# Side-chain replacements in a minibinder for polyprenyl diphosphate synthase

The binder covers a largely helical surface of a polyprenyl diphosphate synthase from Bacillota, where aliphatic side chains and proline rings lie among long, charged residues. All structures and binding effects described here are computed, and none has been measured.

Target sequence: MMETMESREKIEEILDHGPRHVGIILDGNGRWAQQRGLVRTEGHKAGAGKVIEACRWADELGIEVLSLYAFSTENWKRSKEEVAALMSLLIEVVRIHFKELMDEGAKITVMGDITRLPLPTRKAVEYAIEKSKNNQGLVINIGLNYGGRDEIIRAFRRAGQAGISPHDLTAEDLDAFLDTRDFPPLDLIIRTGGEIRLSNFMIWQAAYAEFAFLDCYWPDFSKEDLVQACFSFSQRNRRFGGLTS

Starting binder, 75 residues: MEELRENLRIFLRVFPELKDEEKIEEIIEEFIKGVSEEELREFLEKFLTEENREFALDMLKVTYPDEFKEIEKNN

Backbone model:
């Protein structure tokens, strides 16, 4: 009961001073499964379910963009069986779970190079983007075959194609060509799984972001975990006279 | 061809009715024969519910439009 009252108070603070753009590094699915004597793919399935819950929690907290590290450029190093299972799971998530979120107004976007995904997986993702492109709710930004260093290089190439000389390039110029250029600045990065590092996640955008590194595995991530990370951000943001909202 | 088969396995594993890899391989072989959309729909009746069958056909048409045999081949 006291936790419920404290949660309400924290949620109100988050709505006033909370992060607009949150990134999540969803780590620990494999270890979660291993601890339970399950194969790694069962952990990824549990983690996919948690993504849907987190999207709903983010919407409740007034978050405008949720950026998710769903499949990194380094994940190709996993076994072929695990990669195939992840690609199938992506199709399932898009077909069933994101449909519900899109019907509720969520907008699906991606960052990364999806042209390298297996063709049916790529087509499923492209369908979700197109179907939700005019939605005005929570932006669910999915990192697929994503790496921050690759994103920076792609942005640099686009700036050059737009006629910006390397000698004249500013940080603001590069911001305008990132995969995330249309979103508010990244405010907060949450990482589950106990590691304290970015692993090539949104490294340019993270320059002024705050960090919450959590020990829990992603399938165990709770609403309280999200509320606490956002609340802690809100308290720091309020102290600085917040230019939020 | 081997890439096509692997991609089809990734796709078909989405469907809960296809727990058995033998069923998935049967569907792959039927698709690869170059059947029409209607022939494939009819074949899939024994494997998938109507809703999942239509989703599978829609996705296969979008993903592999050139793999379907044309219906009216008048020579």

From the binder's first helix, Asn7, Ile10, Phe11 and Val14 meet the target around Ser88 and Pro120. From its fourth helix, Asn52 and Phe55 meet target Arg95, while Met59, Val62 and Thr63 gather around target Lys123. Each design is built from and compared with the reference, the best sequence so far, initially the starting binder.

## 1. Asn7Glu

Asn7Glu, in the first helix, gives a large predicted gain. The asparagine rests against target Pro118 and Pro120, whereas the glutamate lies along Leu119 and Pro120 and hydrogen bonds to the Leu119 backbone. A carboxylate is a good acceptor for a backbone NH, and the longer side chain probably helps it reach. This design becomes the reference.

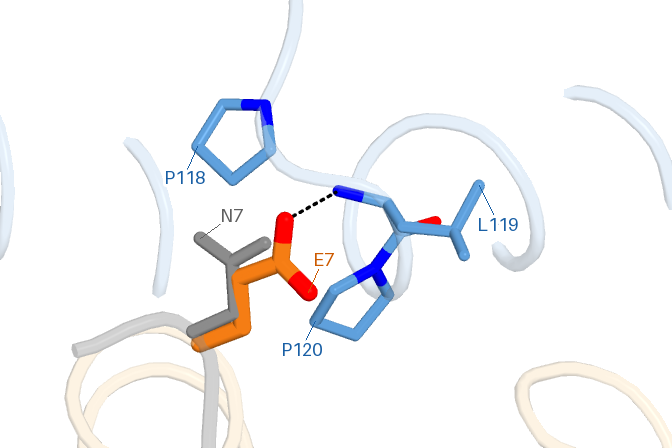
Asn7Glu beside target Pro118, Leu119 and Pro120, with the old side chain gray, the new one orange and target residues blue. Only one of the repeated predictions is pictured each time, with dashes for its possible hydrogen bonds; the description keeps to bonds found in a majority of the models.

## 2. Thr49Ser

Thr49Ser leaves the modelled interaction essentially unchanged. Neither residue makes lasting contact with the target from this loop position, so the threonine's methyl group appears dispensable. The reference keeps Thr49.

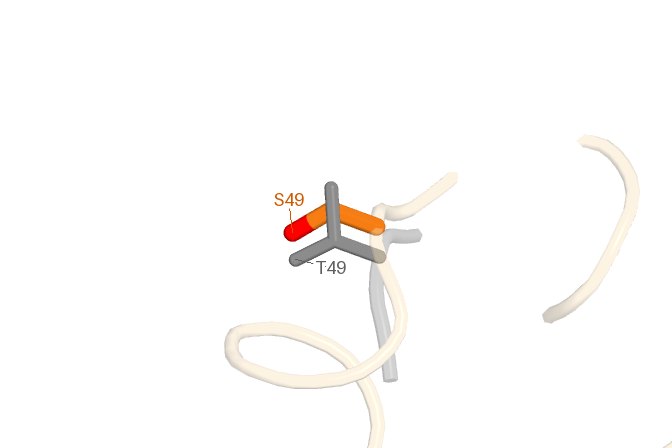
Thr49Ser, with no target residue near enough to draw.

## 3. Glu7Tyr, Ile10Arg and Thr63Asp

Together, Glu7Tyr, Ile10Arg and Thr63Asp are computed to be strongly unfavorable. The binder sits differently, and positions 7 and 10 disengage, giving up the bond to target Leu119 and the isoleucine's packing against Ala84, Met87, Ser88 and Pro118. In the fourth helix, Asp63 forms a salt bridge with target Lys123 but also approaches the like-charged Glu126. Any of these replacements could contribute, and none is kept.

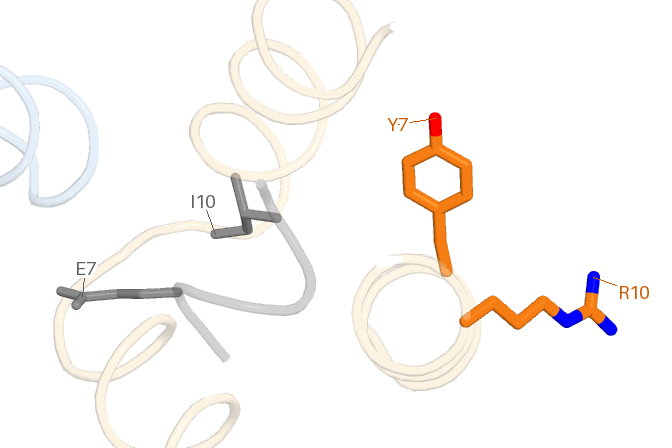
Ile10Arg and Glu7Tyr, with the old binder laid onto the new pose and no target residue close enough to show.

## 4. Ile10Glu

With Ile10Glu alone, the modelled interaction gets much weaker. The glutamate touches only target Pro120, abandoning the patch around Met87, and binder Glu7 loses its hydrogen bond. New contacts from binder Phe55 to target Val94 and from binder Asp58 to target Tyr127 do not compensate. A charge seems poorly suited to the mostly nonpolar surface under Ile10, which is retained.

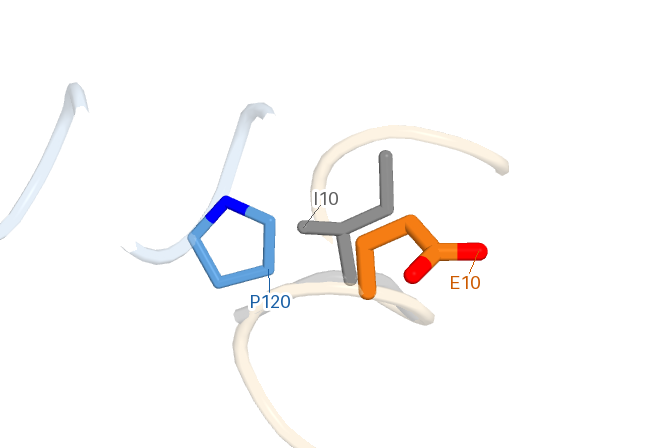
Ile10Glu and target Pro120, with the old binder laid onto the new pose.

## 5. Glu7Asn, Thr49Ser and Glu70Lys

The predicted effect of Glu7Asn, Thr49Ser and Glu70Lys is negative. Asn7 returns to target Pro118 and Pro120 without bonding to Leu119, while position 49 and the fifth helix's position 70 stay off the interface. The missing bond is the likeliest cause, since Thr49Ser alone is about neutral, but the charge reversal is not tested separately. The reference stands.

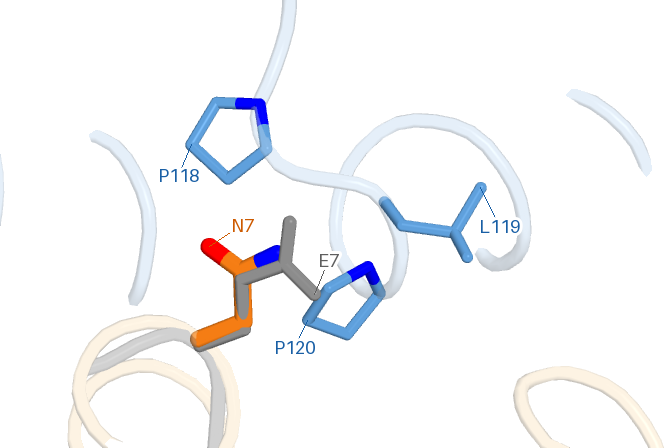
Glu7Asn next to target Pro118, Leu119 and Pro120.

## 6. Glu7Ala, Ile10Trp and Arg13Glu

Combining Glu7Ala, Ile10Trp and Arg13Glu in the first helix brings a large predicted loss. The binder cannot be placed reliably, so its new contacts are unknown. Alanine cannot make the side-chain bond to target Leu119, and tryptophan may be too bulky for the isoleucine's place; Arg13 only grazes target Ser88 in the reference. All three replacements are dropped.

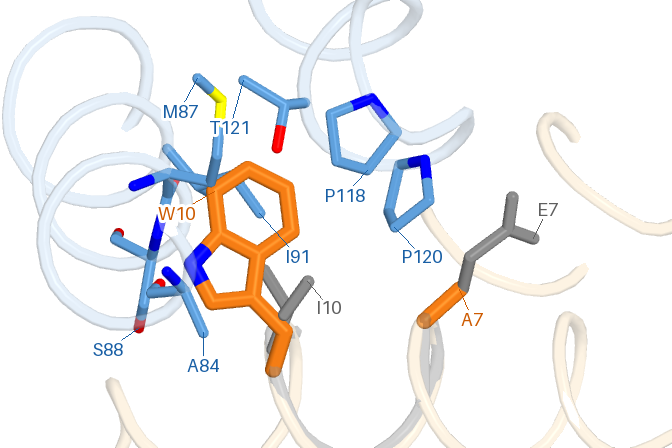
Ile10Trp and Glu7Ala laid onto the earlier pose, near target residues including Met87, Ser88, Pro118 and Pro120.

## 7. Glu7Ile

Glu7Ile is computed to be unfavorable. The binder shifts, and the isoleucine finds no stable partner. Although target Leu119 and Pro120 are nonpolar, the glutamate's hydrogen bond is to polar backbone, which a hydrocarbon side chain cannot satisfy. That plausibly explains the result, and Glu7 stays.

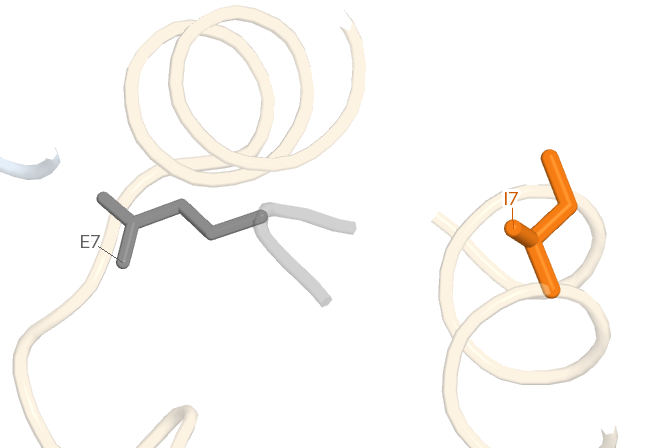
Glu7Ile, with the old binder overlaid on the new pose and no target residue within drawing range.

## 8. Glu7Thr

Glu7Thr also weakens the modelled interaction. Again the pose changes and position 7 leaves target Leu119 and Pro120. Threonine can hydrogen bond, but it is short and branched near the backbone, which suggests that reach matters as well as polarity. The replacement is set aside.

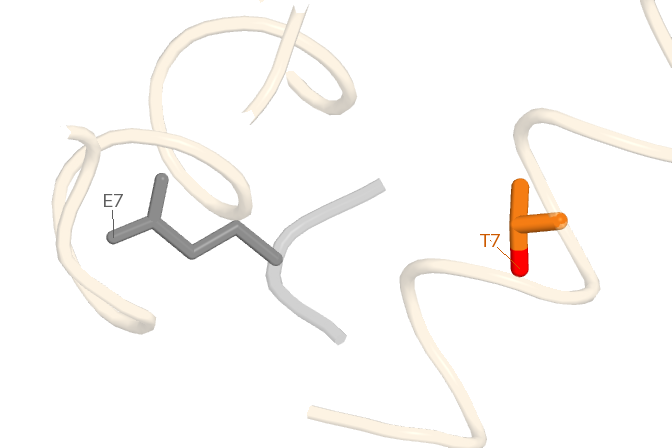
Glu7Thr, with the old binder overlaid on the new pose and no target residue near enough to appear.

## 9. Phe55Ile

A large predicted loss follows Phe55Ile in the fourth helix. The phenylalanine lies against target Arg95, while the isoleucine holds no consistent contact. Nearby, binder Met59 trades target Ala124 for Ile91. A flat aromatic ring can cover an arginine side chain, and a shorter, branched hydrophobe apparently cannot substitute here. Phe55 remains.

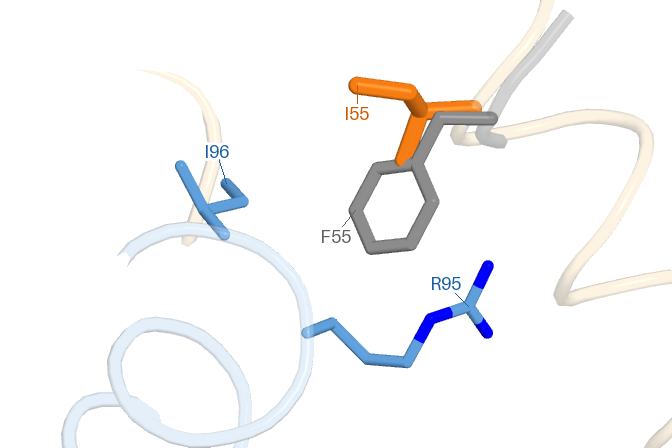
Phe55Ile with target Arg95 and Ile96.

## 10. Glu7Asn, Val62Phe and Glu67Tyr

For Glu7Asn, Val62Phe and Glu67Tyr together, the predicted effect is positive. Where Val62 in the fourth helix touches only target Lys123, Phe62 also reaches Glu126, Tyr127 and Glu130. Asn7 stays against target Leu119 and Pro120 without the hydrogen bond, and position 67, in the fifth helix, remains off the interface.

Elsewhere, binder Ile10 moves from target Ala84 and Met87 to Pro120 and loses its backbone hydrogen bond to Ser88. Binder Pro16 and Phe55 pick up target Arg95 and Val94, respectively. The ring's wider coverage is the most plausible source of the gain, though no design isolates it. All three replacements enter the new reference.

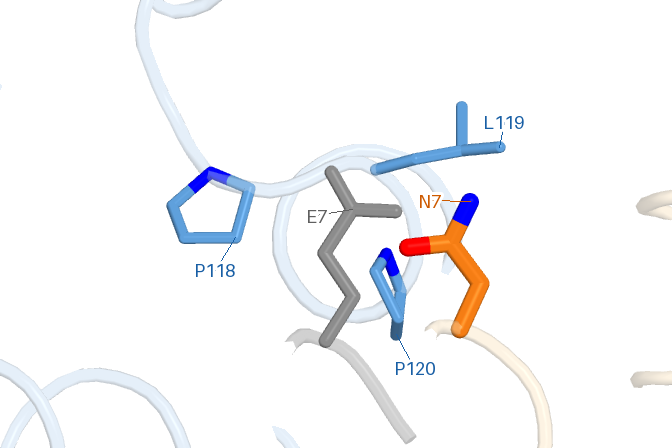
Glu7Asn alongside target Pro118, Leu119 and Pro120.

## 11. Met59Lys

Met59Lys makes the modelled interaction far weaker. In the reference, this fourth-helix methionine fits against target Lys123, Ala124 and Tyr127; with lysine, no dependable arrangement emerges. The two side chains are similarly long and flexible, so the likely problem is a positive charge in a packed site beside Lys123. Met59 is kept.

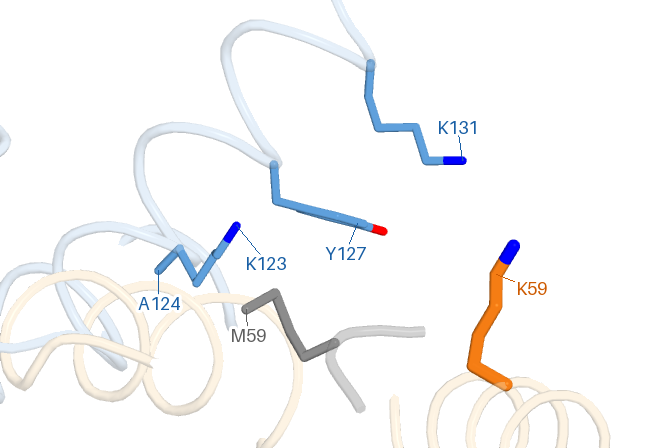
Met59Lys laid onto the earlier pose, with target Lys123, Ala124, Tyr127 and Lys131.

## 12. Phe62Asp

The predicted effect of Phe62Asp is strongly negative, and the binder's placement becomes uncertain. Aspartate is too small to cover the ring's footprint and would bring negative charge toward target Glu126 and Glu130. Both lost packing and repulsion may contribute. The reference retains Phe62.

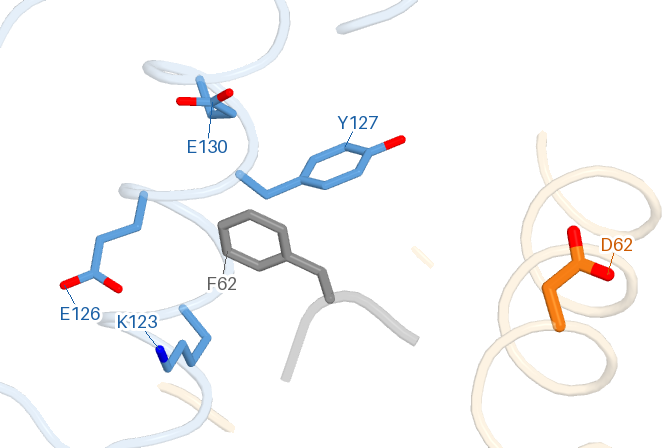
Phe62Asp laid onto the earlier pose, with target Lys123, Glu126, Tyr127 and Glu130.

## 13. Phe55Gln

Phe55Gln is computed to be highly unfavorable and is not carried forward. The reference ring contacts target Val94 and Arg95, while the glutamine design yields no trustworthy complex. With a polar and an aliphatic substitute both faring badly, the ring's shape seems to matter along with its hydrophobicity.

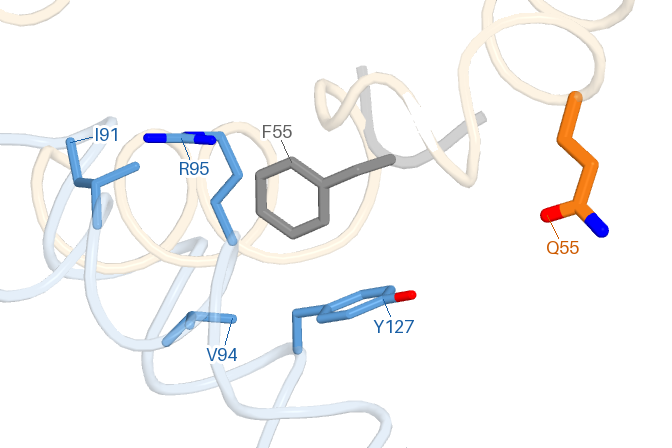
Phe55Gln on the earlier pose, with target Ile91, Val94, Arg95 and Tyr127.

## 14. Asn7Glu, Val14Ala and Phe55Tyr

Asn7Glu, Val14Ala and Phe55Tyr produce a large predicted loss, leaving the binding geometry unresolved. Alanine would trim the first helix's packing against target Ser88, Ile91 and Glu92, and tyrosine adds a hydroxyl that may fit poorly near Val94 and Arg95. Glu7 is favorable in design 1, so suspicion falls on the other two, although its surroundings have since changed. None is adopted.

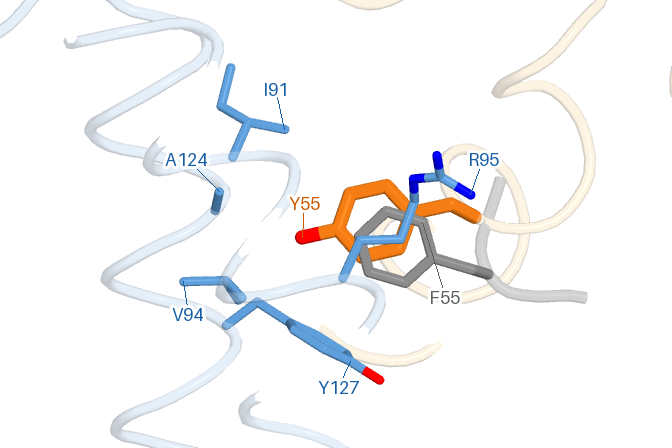
Phe55Tyr with target Ile91, Val94, Arg95, Ala124 and Tyr127.

## 15. Asn7Leu, Pro16Trp and Phe55Tyr

With Asn7Leu, Pro16Trp and Phe55Tyr, the modelled interaction gets much weaker, and no pose is convincing. Leucine removes a polar group beside target Leu119, while tryptophan replaces a compact, rigid loop residue touching target Arg95. Tyr55 recurs from design 14 but is never tried alone, so its role remains open. The reference is unchanged.

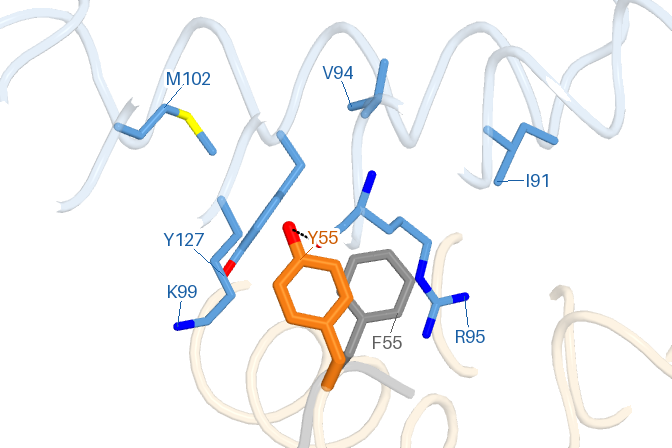
Phe55Tyr with target Ile91, Val94, Arg95, Lys99, Met102 and Tyr127.

## 16. Phe15Tyr

Phe15Tyr, in the loop after the first helix, gives a predicted loss. Either ring touches target Arg95, but with tyrosine, binder Pro16 loses that same partner and binder Phe11 loses target Ile91. Accommodating the hydroxyl may displace these neighbors. Phe15 stays.

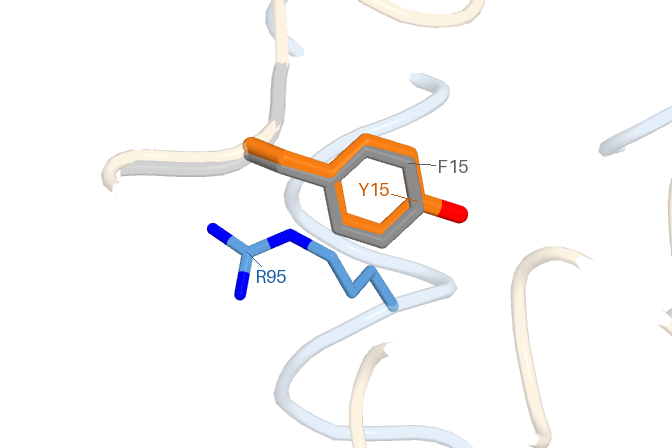
Phe15Tyr beside target Arg95.

## The final binder and what the predictions favor

Design 10 is the best overall, with a large predicted gain over the start and a confidently modelled interface. Because position 7 returns to asparagine, it differs from the start only by Val62Phe and Glu67Tyr.

Final sequence: MEELRENLRIFLRVFPELKDEEKIEEIIEEFIKGVSEEELREFLEKFLTEENREFALDMLKFTYPDYFKEIEKNN

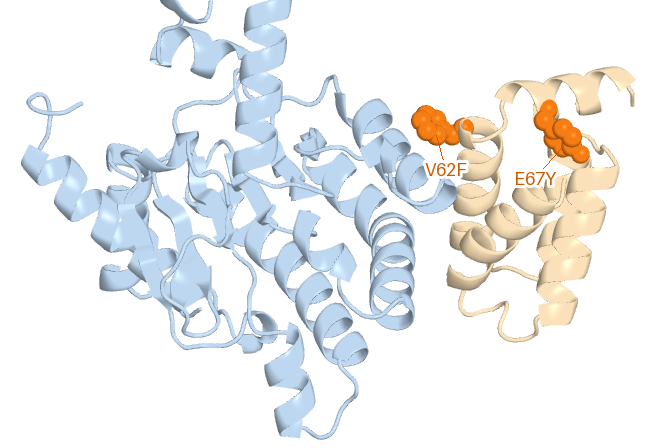
The final complex, with the target pale blue, the binder pale orange and the Val62Phe and Glu67Tyr side chains as orange spheres.

The predictions favor large, uncharged side chains along the binder's fourth helix: phenylalanine at 55 against target Val94 and Arg95, methionine at 59 against Lys123, Ala124 and Tyr127, and phenylalanine at 62 spanning Lys123 to Glu130. Binder Asn52 and Asp58 add hydrogen bonds to target Arg95 and Tyr127, respectively, though neither is varied.

In the first helix and following loop, they favor keeping nonpolar Ile10, Phe11, Val14, Phe15 and Pro16, with direct evidence at positions 10 and 15. At position 7, a glutamate reaching the target's Leu119 backbone does best among the single replacements, although the final design carries asparagine.

The predictions argue against the charges tried at binder positions 10, 59 and 62, isoleucine or threonine in place of Glu7, removing the ring at 55, and adding a hydroxyl at 15. Despite its many charged residues, this target surface appears to favor well-fitted nonpolar packing, with polar groups placed where they can reach a specific partner.